The target, a PepSY domain-containing protein from Archangium (possibly a single domain of it): MYPEPPNSVQQELGYRDVVRIGQEYAVSSGYDVVEVAEAVQVRPNYWRIRFGLAPQGSGRLLDVEFDQAQRQVVGSTEVGGAAGRVTPGP

The starting design, a 64-residue minibinder: EPGFRVQRLERFELNGLDYYLAEVVDKNGNPHQIIFPASSDRVRFYVMEGGVERVRVFDKKELQ

Backbone model:
């Protein structure tokens, strides 16, 4: 039996809202999100959400930092992606 | 014993995938919420040690 979310009153952002907003940010930024790999409320009103990016199994991740009190993303960083390029010039 | 206690565990669905939400308290008494896939056998947990964030990992069976 799942706990029921708050129904119809002035509401604080719940964890589902945090993840939803974070995902909307990632998608609007051009990322193809396939799952939530993990998410942690590191401290009160502050989340780090790690999304798995397409293609599935690629190892590409996007870390989104979300300020729950300000209700906005404050940073994002792609992790575990493509190998870096080197050899700066001729 | 690992320096954290699980207070509550919920399961929920998002975009056709199942997840757990764990509410935990670290050894310093600070509450955290952690989301991880229901298919995962391990869970990450952040703690502060001497002002440094460290990641702790535990088996899902310790929640159940």
């Amino acid at each position: 039996m799942y706990p029921e979310p708050p129904n119809s009153v002035q509401q604080e952002l719940g964890y589902r809202d945090v993840v939803r907003i974070g995902q909307e940010y990632a998608v609007s930024s051009g990322y193809d999100v396939v799952e939530v790999a993990e998410a942690v409320q590191v401290r009160p009103n502050y989340w780090r959400i790690r999304f798995g990016l397409a293609p599935q199994g690629s190892g590409r991740l996007l870390d989104v930092e979300f300020d729950q009190a300000q209700r906005q993303v404050v940073g994002s960083t792609e992790v575990g992606g493509a190998a870096g390029r080197v050899t700066p010039g001729p | 014993e690992p320096g954290f206690r699980v207070q509550r565990l919920e399961r929920f669905e998002l975009n056709g995938l199942d997840y757990y939400l764990a509410e935990v308290v670290d050894k310093n008494g600070n509450p955290h919420q952690i989301i991880f896939p229901a298919s995962s056998d391990r869970v990450r947990f952040y703690v502060m040690e001497g002002g440094v964030e460290r990641v702790r990992v535990f088996d899902k069976k310790e929640l159940q």

The site combined a helical face of the target, carrying Tyr15, Arg16, Val19 and Gln23, with strand residues Val34 to Val42, Trp47, Arg48 and Arg50. The binder's third strand paired with the backbone of target Ala39 and Gln41, while its first two strands reached the helix. All structures and outcomes here were predicted by a model, and none was measured experimentally.

Each mutant was compared with the reference, meaning the best design up to that point. Substitutions were always in the binder.

## Mutant 1: position 34

This mutant had alanine in place of Ile34, a third-strand residue that rested against target Val40. In short, binding was likely better, and it became the reference. Alanine still touched Val40, while binder His32 lost its hydrogen bonds to the backbone of target Gln41 and Val42. These contacts did not explain the gain.

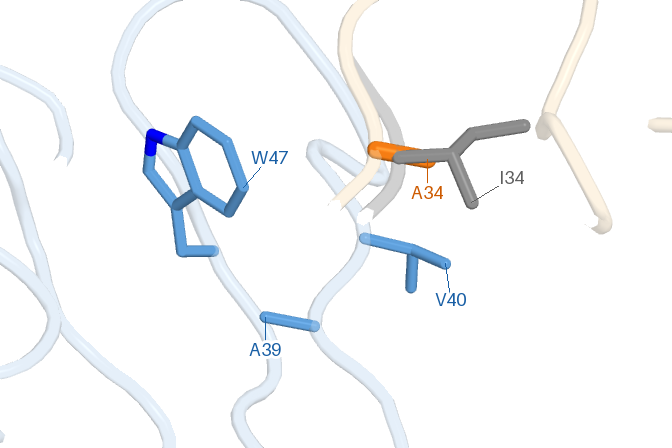
Alanine (orange) in place of Ile34 (gray), with target Ala39, Val40 and Trp47 in blue. Here and below, any dashes link polar atoms that lie close in one sampled model; a bond that most other predictions lack is treated as absent in the text.

## Mutant 2: positions 17 and 35

Alanine in place of Leu17 came with glutamine in place of Ile35. Leu17 had touched target Glu35, while Ile35 lay against target Tyr15, Ala39 and Trp47 and paired with the Ala39 backbone. The model estimated that binding was greatly diminished. It could not place the binder reliably. A polar amide probably suited Ile35's hydrophobic surroundings poorly, though the shorter residue 17 may have contributed.

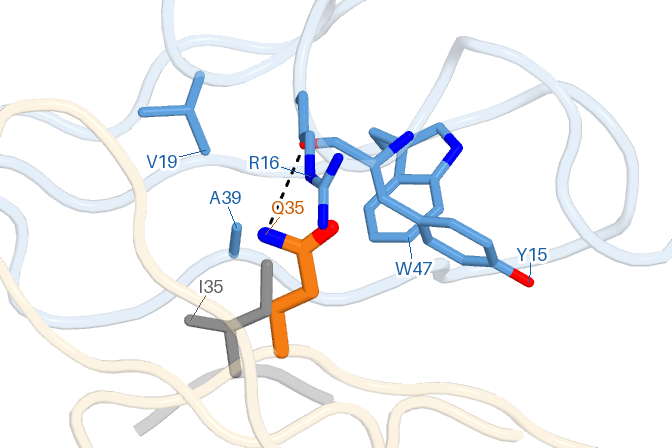
Glutamine in place of Ile35, with target Tyr15, Arg16, Val19, Ala39 and Trp47.

## Mutant 3: positions 14 and 44

Here valine stood in place of Leu14, which touched target Val19, and serine in place of Arg44, which formed a salt bridge with target Glu38. With both introduced, predicted binding was looser. Valine contacted target Arg16, Val19 and Arg20, and serine hydrogen-bonded to Glu38, but the binder shifted and lost hydrogen bonds to target Gln23 and Val36. The new contacts apparently could not make up for those bonds and the salt bridge.

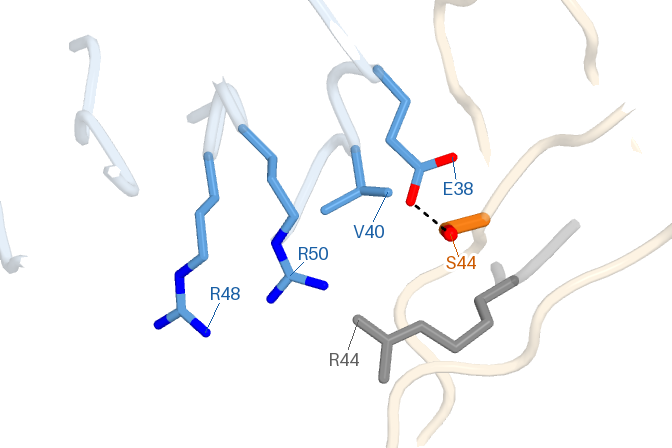
Serine in place of Arg44, with target Glu38, Val40, Arg48 and Arg50.

## Mutant 4: position 14

The only substitution was serine in place of Leu14, the first-strand neighbor of target Val19. With serine included, the binder was expected to underperform the reference. The small polar side chain only grazed Val19, suggesting that leucine's nonpolar bulk helped cover this part of the helix.

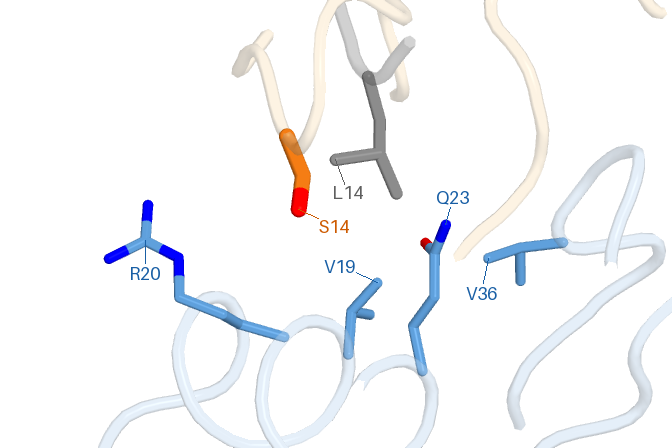
Serine in place of Leu14, with target Val19, Arg20, Gln23 and Val36.

## Mutant 5: position 12

Leucine went in place of Phe12, whose ring lay against target Tyr15. On evaluation, this mutant was predicted to bind more weakly than the reference. Leucine still reached Tyr15, but binder Leu17 and Pro37 lost contact with target Glu35 and Ala37, respectively. The ring may have helped seat the binder across the wider site.

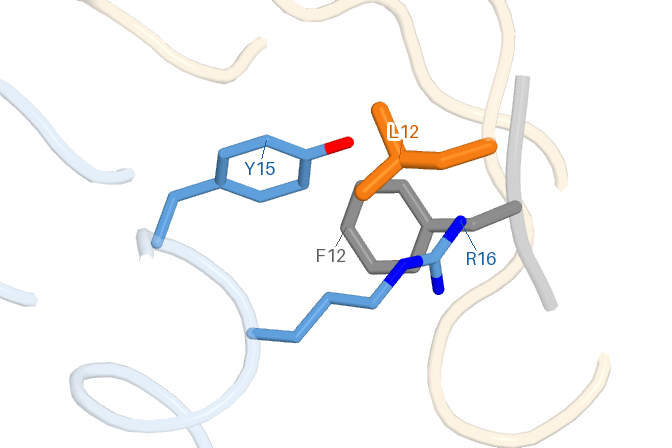
Leucine in place of Phe12, with target Tyr15 and Arg16.

## Mutant 6: positions 21 and 53

Phenylalanine in place of Leu21 accompanied glutamine in place of Glu53. Leu21 had contacted target Tyr15, and Glu53 had only brushed target Val42. The verdict was likely better binding, and both substitutions joined Ala34 in the reference.

Phenylalanine kept the Tyr15 contact, and glutamine hydrogen-bonded to the Val42 backbone. An aromatic ring offers tyrosine a broad surface, and an amide can donate a hydrogen bond where a carboxylate cannot. Either could have accounted for the gain.

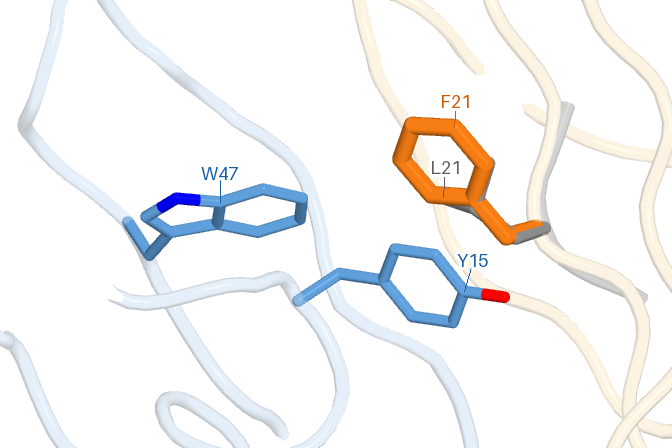
Phenylalanine in place of Leu21, with target Tyr15 and Trp47.

## Mutant 7: positions 12 and 21

This mutant carried valine in place of Phe12 and glycine in place of Phe21. Both rings had touched target Tyr15, and Phe12 also met target Arg16. By the model's estimate, binding fell sharply. No trustworthy arrangement of the complex emerged, plausibly because removing both rings stripped away much of the packing around Tyr15. Glycine may also have destabilized its strand.

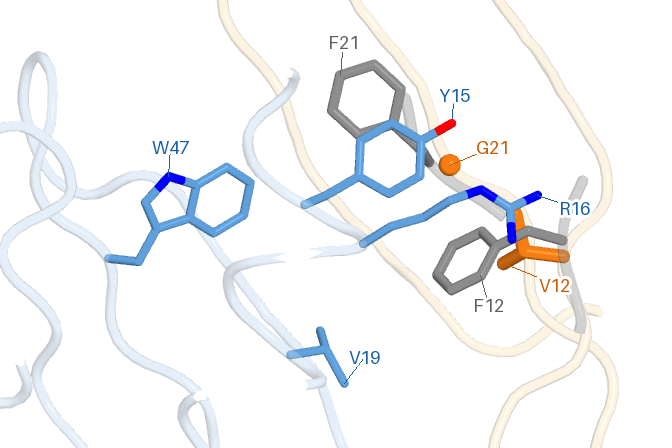
Valine in place of Phe12 and glycine in place of Phe21, with target Tyr15, Arg16, Val19 and Trp47.

## Mutant 8: positions 10 and 46

Leucine in place of Glu10 was paired with tryptophan in place of Tyr46. Glu10 had hydrogen-bonded to target Tyr15, while Tyr46 covered target Val40 and Val42 and hydrogen-bonded to target Arg48. When both were introduced, predicted binding held about steady, and the reference was kept. Leucine leaned on Tyr15 and tryptophan on the two valines, so nonpolar contact may have offset the lost hydrogen bonds.

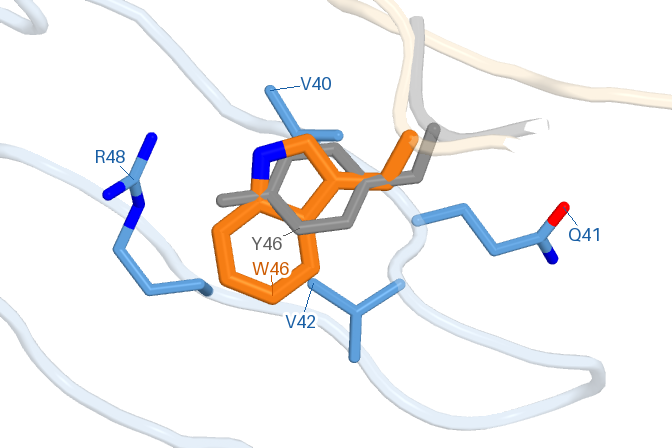
Tryptophan in place of Tyr46, with target Val40, Gln41, Val42 and Arg48.

## Mutant 9: positions 14 and 44

Threonine went in place of Leu14, beside target Val19, and aspartate in place of Arg44, the salt-bridge partner of target Glu38. Carrying this pair, the binder was expected to fall far below the reference. Threonine scarcely reached Val19, and aspartate put a negative charge against Glu38. The binder shifted, losing its contact with target Glu35 and its hydrogen bond to target Val36. Repulsion probably compounded the poorer packing.

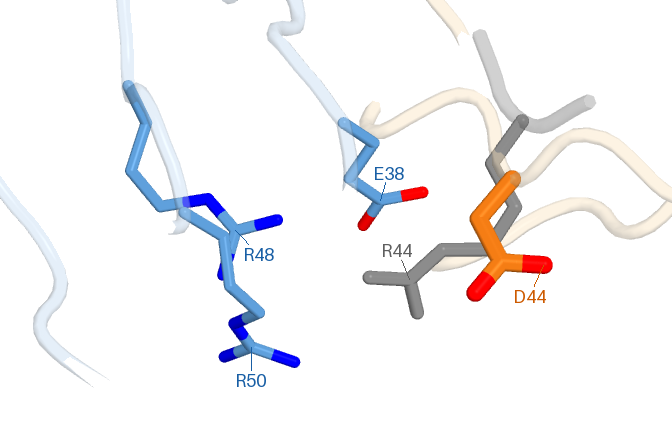
Aspartate in place of Arg44, with target Glu38, Arg48 and Arg50.

## Mutant 10: positions 12 and 14

Tyrosine in place of Phe12 came with glutamate in place of Leu14. Phe12 had rested on target Tyr15 and Arg16, and Leu14 on target Val19. Once evaluated, the mutant had far weaker computed binding than the reference.

Tyrosine kept the ring's contacts and added a hydrogen bond to Tyr15, but glutamate left Val19. Despite some new packing elsewhere, hydrogen bonds to target Gln23 and Val36 disappeared. A charge at the nonpolar position 14 was a plausible cause, though it was not tested alone.

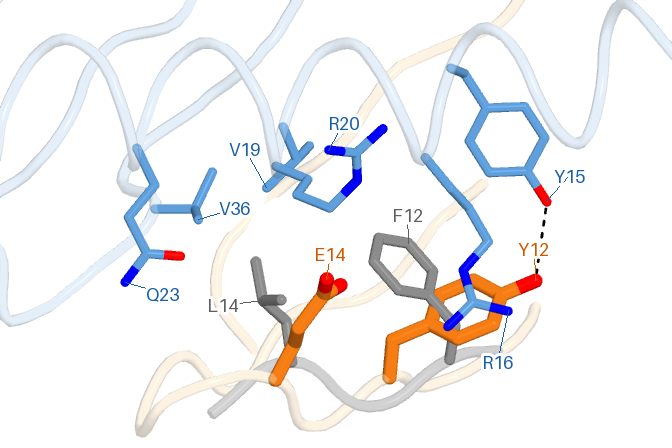
Tyrosine in place of Phe12 and glutamate in place of Leu14, with target Tyr15, Arg16, Val19, Arg20, Gln23 and Val36.

## Mutant 11: positions 21 and 33

This mutant had tyrosine in place of Phe21, which touched target Tyr15, and histidine in place of Gln33, which lay against target Gln41 and Trp47 and paired with the Gln41 backbone. In brief, binding was likely worse. Those contacts survived, and histidine added a hydrogen bond to Gln41, so the contacts offered no clear explanation.

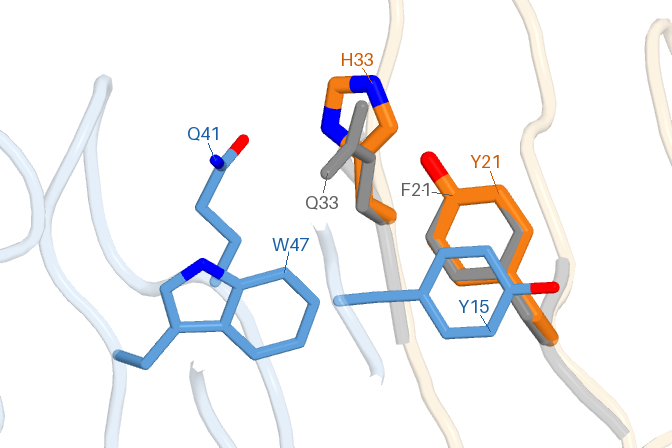
Histidine in place of Gln33 and tyrosine in place of Phe21, with target Tyr15, Gln41 and Trp47.

## Mutant 12: positions 1 and 34

Serine went in place of both Glu1, a loop residue with no lasting target contact, and Ala34, which lightly touched target Ala39, Val40 and Trp47. The model estimated that the pair boosted binding, and this mutant became the reference. Ser1 still made no lasting contact, whereas Ser34 hydrogen-bonded to the Ala39 backbone. That bond, beside the paired strands, was the likelier reason, although the two substitutions were not separated.

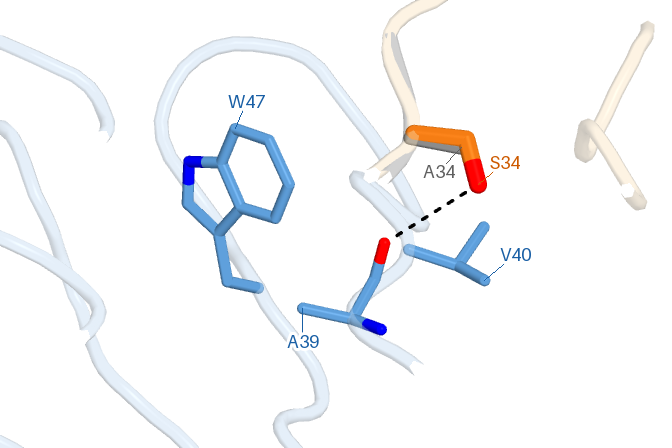
Serine in place of Ala34, with target Ala39, Val40 and Trp47.

## Mutant 13: positions 15 and 19

Methionine in place of Asn15 accompanied leucine in place of Tyr19. Asn15 had hydrogen-bonded to target Gln23, and Tyr19 had both touched target Val36 and bonded to its backbone. Introducing the two gave looser modelled binding. Methionine lay against target Gln23, Val33 and Glu35, and leucine still met Val36, but both hydrogen bonds were gone. Nonpolar contact seemed a poor replacement for them here.

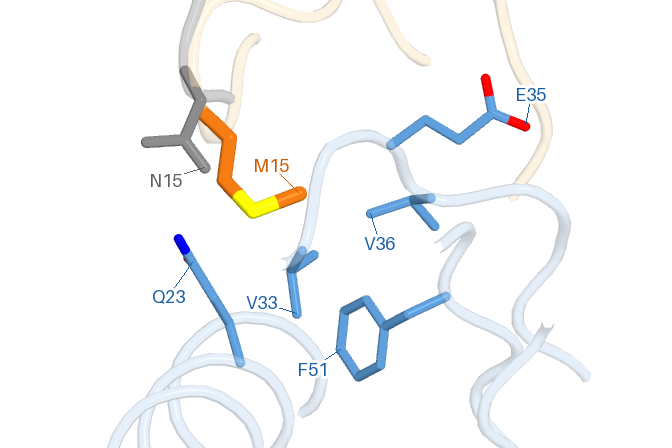
Methionine in place of Asn15, with target Gln23, Val33, Glu35, Val36 and Phe51.

## Mutant 14: position 31

Arginine stood in place of Pro31, which only skimmed target Gln41. With arginine present, the binder was predicted to track the reference closely, and the substitution was not kept. Arginine made equally little contact, suggesting that this position contributed little to the interface.

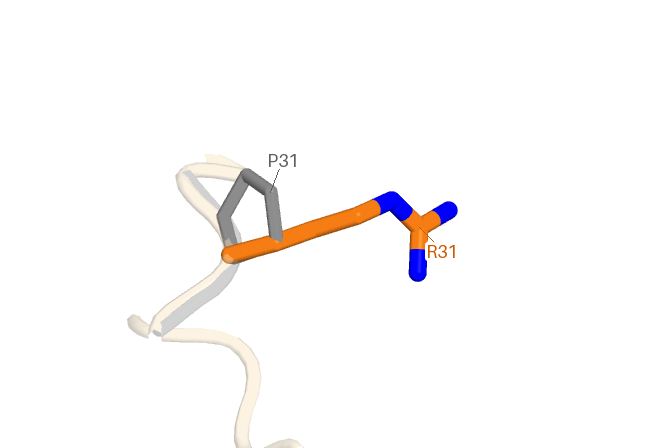
Arginine in place of Pro31, with no target residue near enough to be drawn.

## Mutant 15: positions 11 and 37

This mutant combined tryptophan in place of Arg11, which grazed target Arg16, with phenylalanine in place of Pro37, which sat against target Ala37. Evaluation predicted weaker binding than the reference. Tryptophan hardly touched Arg16, while phenylalanine kept Ala37 and also reached target Glu35. The contacts did not explain the decline, though proline's rigid backbone may have mattered.

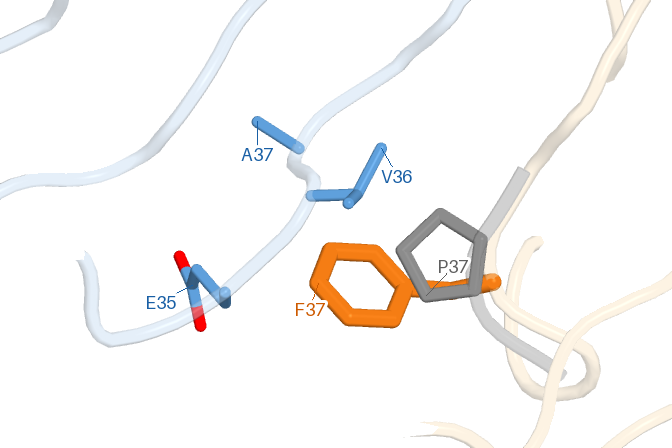
Phenylalanine in place of Pro37, with target Glu35, Val36 and Ala37.

## Mutant 16: positions 35 and 53

Serine went in place of Ile35, which nestled among target Tyr15, Ala39 and Trp47, and leucine in place of Gln53, which hydrogen-bonded to the backbone of target Val42. The short version was that binding was likely much worse.

Serine kept the backbone pairing with Ala39 but lost the side-chain packing, and leucine only brushed Val42. Binder Gln33 and Ser34 also lost their side-chain hydrogen bonds to target Gln41 and Ala39. Strand pairing apparently needed support from the surrounding side chains.

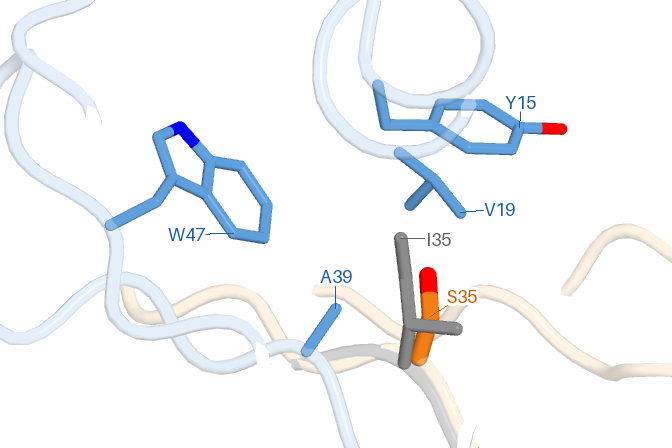
Serine in place of Ile35, with target Tyr15, Val19, Ala39 and Trp47.

## The best design and what the predictions favored

The best design overall was mutant 12: SPGFRVQRLERFELNGLDYYFAEVVDKNGNPHQSIFPASSDRVRFYVMEGGVQRVRVFDKKELQ

It carried serine in place of Glu1 and of Ile34, phenylalanine in place of Leu21, and glutamine in place of Glu53. Its predicted binding was far better than the starting design's, and its interface was modelled with confidence.

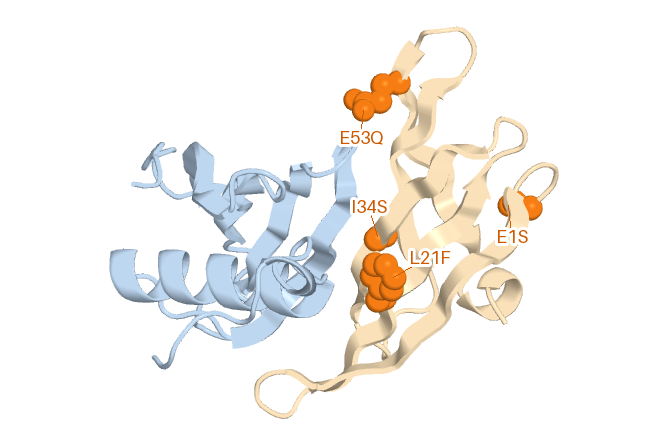
The whole final complex, with the target in pale blue, the binder in pale orange and the side chains that differ from the start as orange spheres.

The predictions favored hydrophobic side chains around target Tyr15, Val19 and Trp47: phenylalanine at binder positions 12 and 21, leucine at 14 and isoleucine at 35. Single substitutions supported Phe12 and Leu14 directly, while the evidence for the other two came from paired changes.

Around this core, the favored design paired its backbone with the target's strand at positions 33 and 35 and kept Pro37 against target Ala37. It offered hydrogen bonds from Asn15 to target Gln23 and from Tyr19, Ser34 and Gln53 to the target backbone, and set a positive Arg44 opposite target Glu38. Binder positions 10, 31 and 46 tolerated the substitutions tried.

The predictions argued against smaller or polar residues at 14 and 35, removing the rings at 12 and 21, a negative charge at 44, and trading the hydrogen bonds at 15 and 19 for nonpolar contact.